Shaping a minibinder against a Lysobacter polyketide cyclase family protein

The surface covered by this binder is a stretch of beta strands on a protein from an unclassified Lysobacter, annotated as polyketide cyclase / dehydrase and lipid transport. Nonpolar side chains, including valine, leucine and isoleucine, lie there among histidines and arginines. All structures and binding effects described here are computed, and none has been measured.

Target sequence: MTPSSHAHSIAVGACVRVDASPAAIWDCLIDLDAWPHWHEHIRVAHRIGPAQPGTALCWREHEALAVARLTWVEPGRRLEWALLHGPWPGLHRWRIEESAGGALVCHARTLALTDTQQDARLLRARLLDTINDWNSRLQAHHARERAA

Starting binder, 65 residues: SDQDLLNADLPRYFAEYAPRIERLKKEVAASKDGEKKEELERQLAIAIAVYDIMELFAKKFGLIN

Predicted structure:
């Protein structure tokens, strides 16, 4: 048994403040059909069925198809899915906590490193970039909604 | 349109995943190494799940019945 093929995983996350209620933010995250409205690199997205564990998600981000299943659904507080097909398959986790005047939204990804991963710091940086991009777009969406 | 994007992608993904699933079934059946067999079974389960989800999306958009 080699440690590199068996043992290594990576977890990366970041949080932002969002000027909206936890319920509004959660509604935004679970309504995949509306994702293209606030995430310009998503042209189509759909949740097939009710918001519960096991429910399938599919969307196109940039030029790649993403396929996932919901794994944890806690309205207003926690949303998780397993990305089964797409860039860097693994677990996506969202937590939303009420914070004076709005909410703190944390987004994290967990995935196993493969034996072919030669620079975990580069992969970590790429994952953090995507996390920050999603967080920034969610934050900007609610800021624009408030100003309207 | 959403339909146009899916028309371009889904047939290619089906063509990729169907033979992958068949190959994985054969490799699982042939495997004698417990640890290797468990890994192949995980890969097979994921490929089947992806195929099934893509099929649901194709039905949603009228690409198959």
């Amino acid at each position: 048994m080699t440690p590199s093929s068996h043992a290594h995983s990576i977890a990366v996350g970041a949080c932002v403040r969002v000027d909206a209620s936890p319920a509004a933010i959660w509604d935004c995250l679970i309504d995949l059909d509306a994702w293209p409205h606030w995430h310009e690199h998503i042209r189509v997205a759909h949740r097939i069925g009710p918001a519960q564990p096991g429910t399938a998600l599919c969307w196109r981000e940039h030029e790649a198809l993403a396929v996932a299943r919901l794994t944890w659904v806690e309205p207003g507080r926690r949303l998780e899915w397993a990305l089964l097909h797409g860039p860097w398959p693994g677990l996506h986790r969202w937590r939303i906590e009420e914070s004076a005047g709005g909410a703190l939204v944390c987004h994290a990804r967990t995935l196993a490193l493969t034996d072919t991963q030669q620079d975990a710091r580069l992969l970590r940086a790429r994952l953090l970039d995507t996390i920050n991009d999603w967080n920034s777009r969610l934050q900007a969406h609610h800021a624009r909604e408030r100003a309207a | 349109s959403d339909q146009d994007l899916l028309n371009a992608d889904l047939p290619r993904y089906f063509a990729e995943y169907a033979p992958r699933i068949e190959r994985l079934k054969k490799e699982v059946a042939a495997s004698k190494d417990g640890e290797k067999k468990e890994e192949l079974e995980r890969q097979l389960a994921i490929a089947i799940a992806v195929y099934d989800i893509m099929e649901l999306f194709a039905k949603k958009f009228g690409l198959i019945n």

The binder meets this surface with two helices. Each step makes one or two replacements in the reference, meaning the best design so far, and is judged against it.

1. What does K60L do, late in the binder's second helix? Predicted affinity falls. In the reference, Lys60 rests against the target's His46, whereas the leucine variant cannot be placed on the target with confidence. Leucine is shorter and uncharged, and may suit this polar neighbor less well, but without a dependable structure the cause stays uncertain. Lys60 is kept.

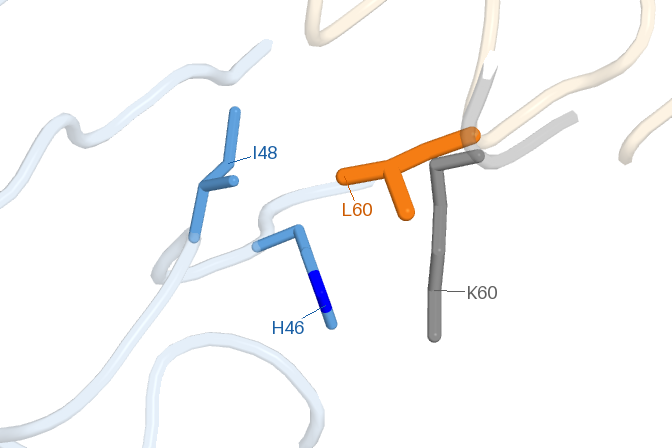
The K60L site, with the old side chain in gray, the new one in orange and the target's His46 and Ile48 in blue. In every panel, a dashed line is a polar contact in that particular model; some don't hold up in repeat predictions, and the text doesn't count them.

2. How does L56E fare, a turn earlier on that helix? It comes out behind in the prediction. The binder's Leu56 makes a nonpolar contact with the target's Ile48, and with glutamate no reliable bound arrangement emerges. A carboxylate is costly to strip of water and gets nothing in return from an isoleucine, which probably explains the loss.

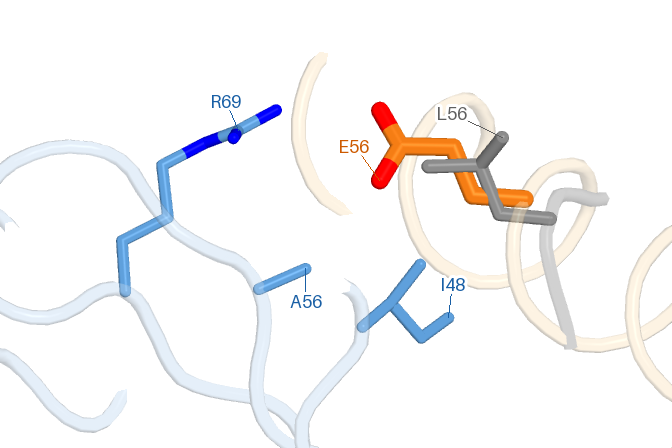
L56E beside the target's Ile48, Ala56 and Arg69.

3. What follows from F57D, at the next position? The variant is predicted to bind worse. The ring of the binder's Phe57 lies against the target's His46, Ile48 and Cys58, while the aspartate variant has no clear position on the target. A short, charged side chain seems a poor substitute for a broad ring over this largely nonpolar patch.

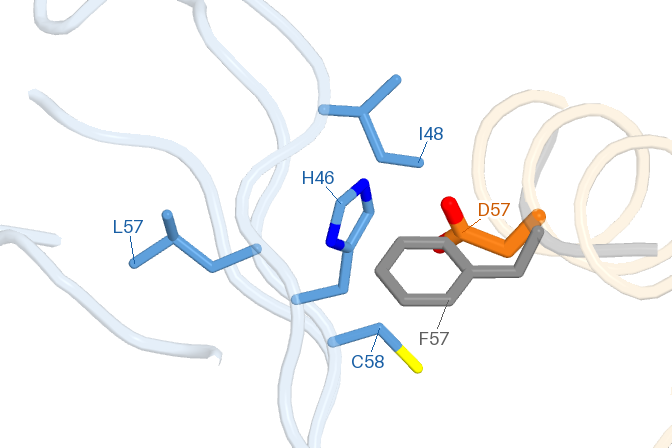
The F57D variant laid onto the earlier design's pose, with the target's His46, Ile48, Leu57 and Cys58.

4. What is the effect of A49V, also in the second helix? The calculation disfavors it. The binder's Ala49 only grazes the target's Arg69 and Leu84, and with valine the placement of the binder becomes uncertain. So slight a contact does not explain the result. Valine branches next to the backbone and suits helices less well than alanine, which may contribute.

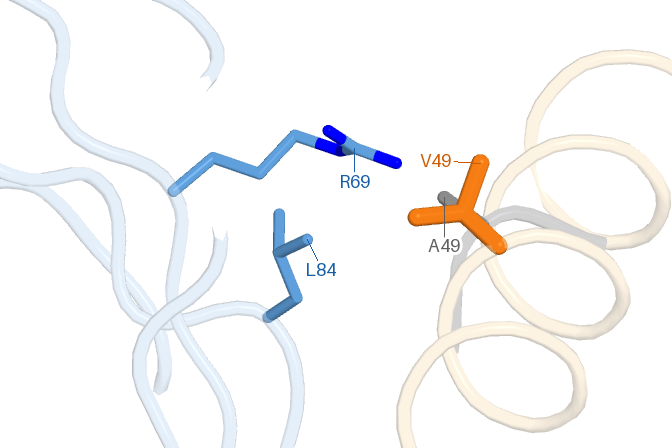
A49V near the target's Arg69 and Leu84.

5. And A49Y, at the same position? Predicted affinity is about unchanged. Tyr49 settles against the target's Arg69 and Leu84, which alanine hardly reaches. The binder's Val50, Met54 and Phe57 gain contact with the target's Val67, His85 and Leu65, respectively, but Phe57 leaves the target's Ile48. Gains and losses may cancel, and the starting design remains the reference.

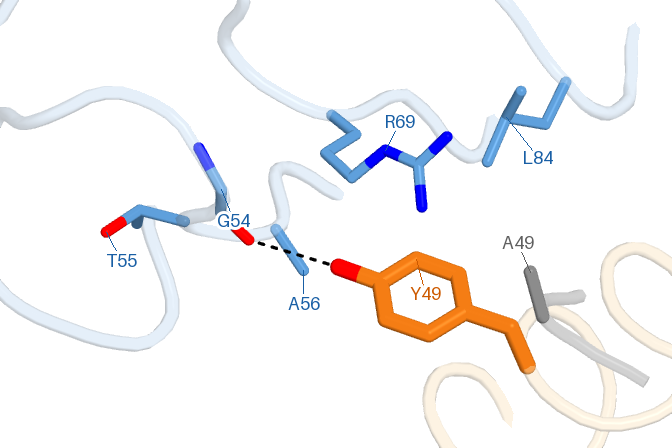
A49Y with the target's Ala56, Arg69 and Leu84 among its neighbors.

6. What happens with F57V? The predicted effect is negative. The phenylalanine ring that covers the target's His46, Ile48 and Cys58 is gone, and the modelled complex is no longer trustworthy. Since valine and aspartate both fall behind, nonpolar character alone appears insufficient here. The reach and flat face of the ring probably matter too.

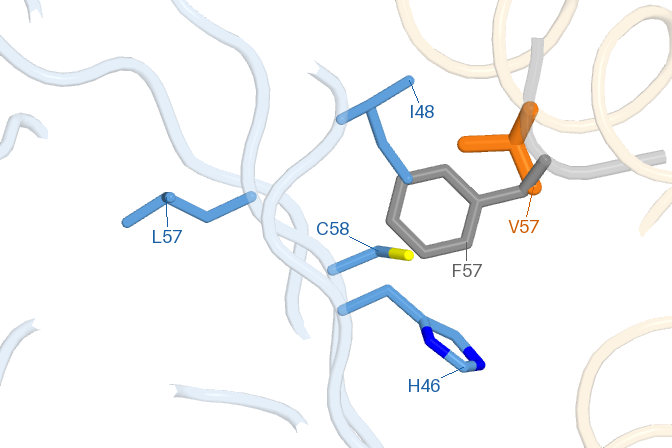
F57V facing the target's His46, Ile48, Leu57 and Cys58.

7. What does L6F bring to the binder's first helix? Predicted affinity rises sharply. Leu6 has no lasting contact with the target, but Phe6 lies against the target's Val44, His46, Cys58 and Leu65. The larger ring seems to cover a mostly nonpolar patch that leucine leaves open in this design. The binder's Gln3 also gains a hydrogen bond to the target's His46, while its Met54 and Phe57 reach the target's Val67 and Ala56, respectively. The binder's Lys60 loses its contact with His46, so that pairing appears dispensable. This variant becomes the reference.

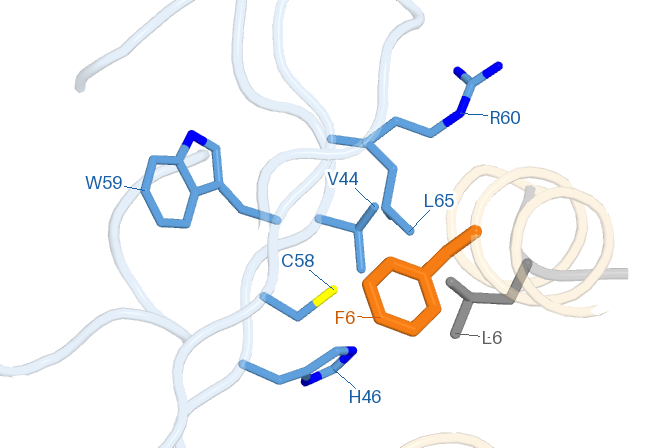
L6F among the target's Val44, His46, Cys58, Trp59, Arg60 and Leu65.

8. How does Y17S compare, farther along the first helix? It comes out far behind in the prediction. The binder's Tyr17 both leans on the target's His85 and forms a hydrogen bond with it, whereas Ser17 holds no steady contact. The binder's Leu5 also parts from the target's Arg60. Serine keeps a hydroxyl group, but presumably lacks the length to deliver it, and it has no ring to set against the histidine.

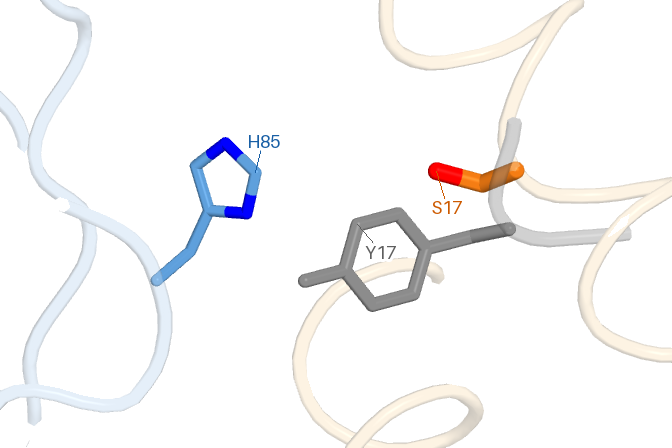
Y17S opposite the target's His85.

9. What comes of Y13F and I53V together, one on each helix? The pair is strongly disfavored by the calculation. The binder's Tyr13 touches the target's Leu65 and His85, while Phe13, lacking the hydroxyl, keeps only Leu65. Val53 retains isoleucine's contacts with the target's Ala56 and Val67 and adds Arg69. Elsewhere, the binder's Leu5, Phe6 and Leu56 lose the target's Arg60, His46 and Ile48, respectively. Trimming these side chains may loosen the fit of both helices, but neither replacement can be singled out.

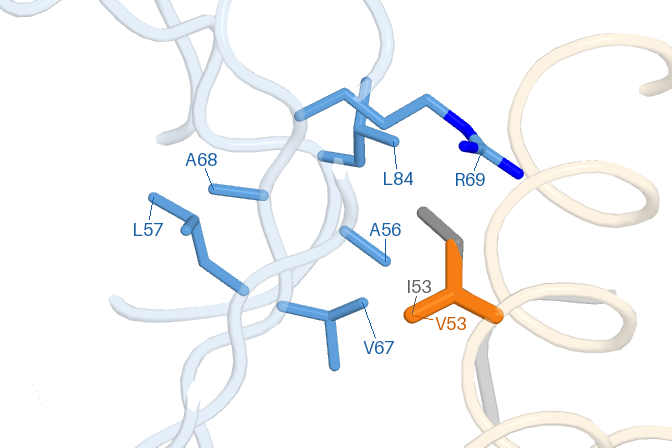
I53V with the target's Ala56, Val67, Arg69 and Leu84 nearby.

10. What about D9E with Y17E, both in the first helix? Predicted affinity falls steeply. In the reference, Asp9 forms a salt bridge with the target's Arg60, and Tyr17 engages the target's His85. The variant yields no dependable complex. Loss of the tyrosine ring is a plausible cause, in line with step 8, although this step cannot separate the two replacements.

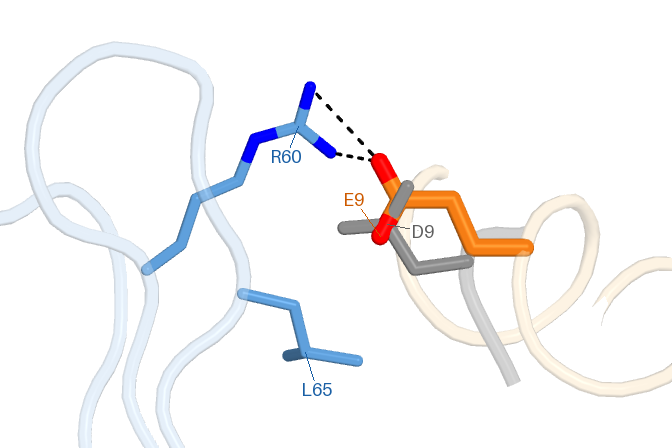
D9E next to the target's Arg60 and Leu65.

11. How does A49Y behave now that the binder carries Phe6? It is predicted to bind much worse. Tyr49 again turns alanine's faint contact with the target's Arg69 and Leu84 into a full one, but this time the binder shifts. Its Gln3 and Phe6 lose the target's His46, and its Leu5 loses the target's Arg60, while its Lys60 and Asp9 come to rest against His46 and Arg60, respectively. The bulky tyrosine may conflict with the seating that Phe6 prefers. A replacement that is neutral in one design can thus be costly in another.

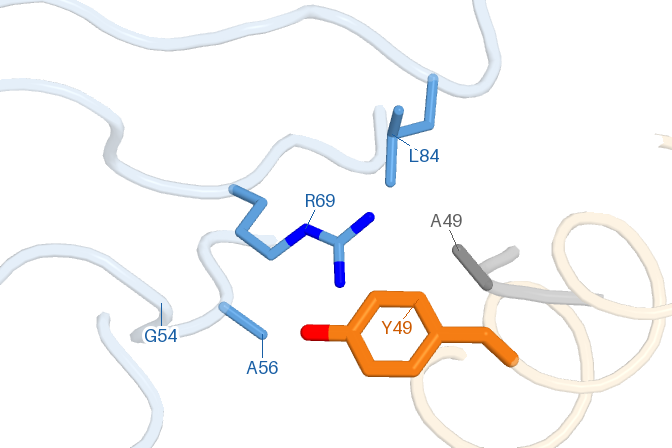
A49Y beside the target's Gly54, Ala56, Arg69 and Leu84.

12. Where do Q3T and I53Y leave the design? They put it far behind in the prediction. The binder's Gln3 forms a hydrogen bond with the target's His46, and its Ile53 sits on the target's Ala56 and Val67. With both replaced, no convincing bound position is found. Threonine may be too short for the bond, or tyrosine too large for that nonpolar seat, and both could be true.

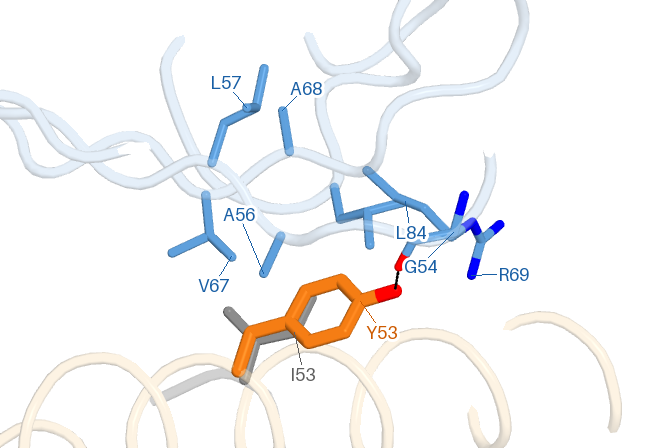
I53Y amid target residues including Ala56, Val67, Arg69 and Leu84.

13. What does Y13W do on its own? The predicted effect is strongly negative. Trp13 touches the target's Leu65 and His85 just as tyrosine does, so its own partners do not explain the drop. However, the binder's Leu5, Phe6 and Met54 lose the target's Arg60, His46 and Val67, respectively. The larger ring may keep its local contacts at the expense of the wider fit. The reference still carries L6F alone.

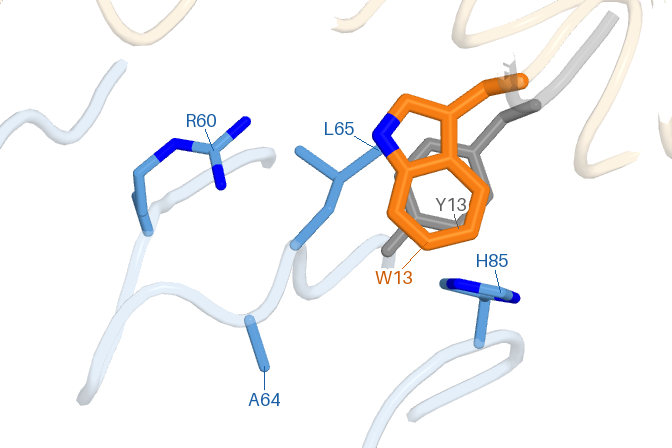
Y13W with the target's Arg60, Ala64, Leu65 and His85.

14. What results from L5D, early in the first helix? The calculation favors it. Leu5 lies against the target's Arg60, while Asp5 only brushes it, and the binder's Phe6 and Met54 lose the target's His46 and Val67, respectively. These contacts do not account for the gain. A negative charge near the arginine may help even without a salt bridge, and aspartate tolerates exposure to water better than leucine. L5D is carried into the reference.

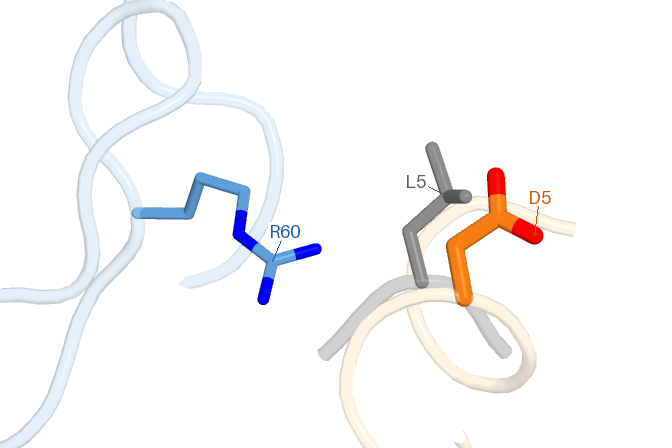
L5D near the target's Arg60.

15. How do P11K in the first helix and M54L in the second fare together? The variant comes out ahead in the prediction. Neither proline nor lysine at binder position 11 holds a contact with the target, and Leu54, like methionine, only skims the target's Leu65 and Val67. The changes appear elsewhere: the binder's Asp5 now rests against the target's Arg60 and forms a salt bridge with it, and its Phe6 regains the target's His46. Removing a proline may make the first helix more regular, or leucine may adjust the fit between the helices, but the credit cannot be divided. Both replacements join the reference.

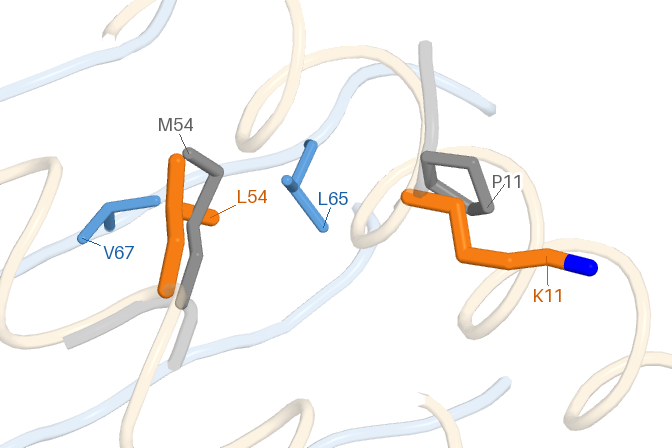
M54L and P11K, shown with the target's Leu65 and Val67.

16. What is the outcome of F6L with D9E? The prediction is roughly level with the reference. The binder's Phe6 spans the target's Val44, His46, Cys58, Trp59, Arg60 and Leu65, whereas Leu6 keeps only Val44, Cys58 and Arg60. The binder's Glu9 preserves aspartate's salt bridge to Arg60 and contact with Leu65. It also lies along Arg60 and forms a hydrogen bond to the backbone of Leu65. The longer acid may offset the missing ring, which would also point to Y17E as the likelier problem in step 10. Neither replacement is kept.

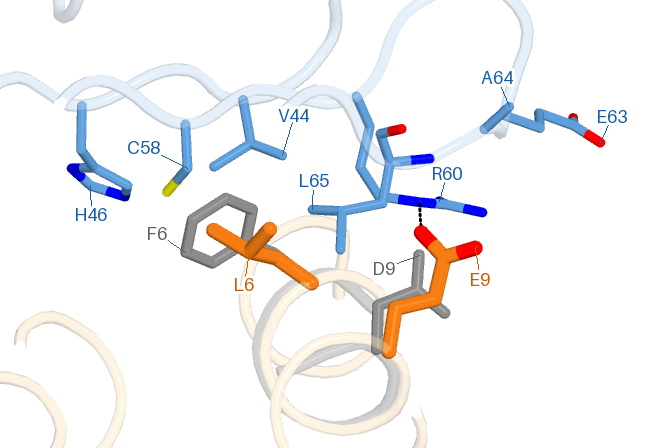
F6L and D9E with target residues including Val44, His46, Cys58, Arg60 and Leu65.

The best design overall comes from step 15 and carries L5D, L6F, P11K and M54L. It is predicted to bind far better than the starting design, and its interface is modelled with confidence.

Final binder sequence: SDQDDFNADLKRYFAEYAPRIERLKKEVAASKDGEKKEELERQLAIAIAVYDILELFAKKFGLIN

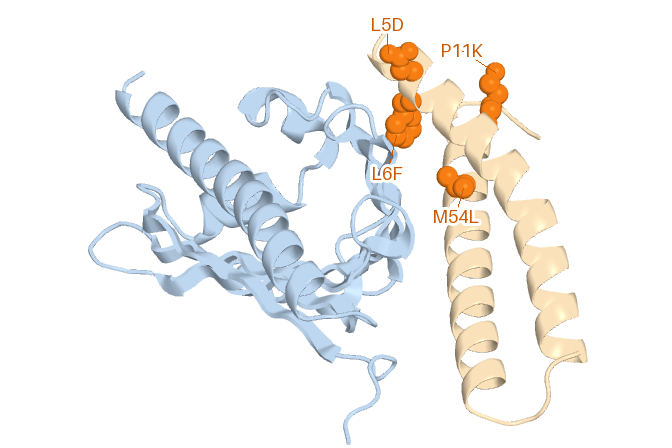
The whole final complex, with the target in pale blue, the binder in pale orange and the side chains that differ from the start as orange spheres.

On the binder's first helix, the predictions favor phenylalanine at position 6, spread over the target's Val44, His46, Cys58 and Leu65. Leucine keeps pace there only in a variant that also has Glu9. Acidic side chains at binder positions 5 and 9 suit the target's Arg60. Tyrosine is preferred at positions 13 and 17, where both rings meet the target's His85 and Tyr17 adds a hydrogen bond. The binder's Gln3 supplies a hydrogen bond to the target's His46, though its worth is not tested alone.

On the second helix, the favored design presents a nonpolar face. Its Val50 meets the target's Leu84 and His85, its Ile53 the target's Ala56, Val67 and Arg69, and its Leu56 the target's Ile48. The broad ring of its Phe57 covers the patch around the target's His46, Ile48 and Cys58. Lysine is preferred to leucine at binder position 60, and the binder's Lys11 and Leu54 are favored as a pair despite little direct contact.

The predictions argue against acids at binder positions 56 and 57, small side chains at 17 and 57, and tryptophan at 13. They also favor leaving position 49 as alanine, since valine falls behind and tyrosine, for all its added contact, is at best neutral.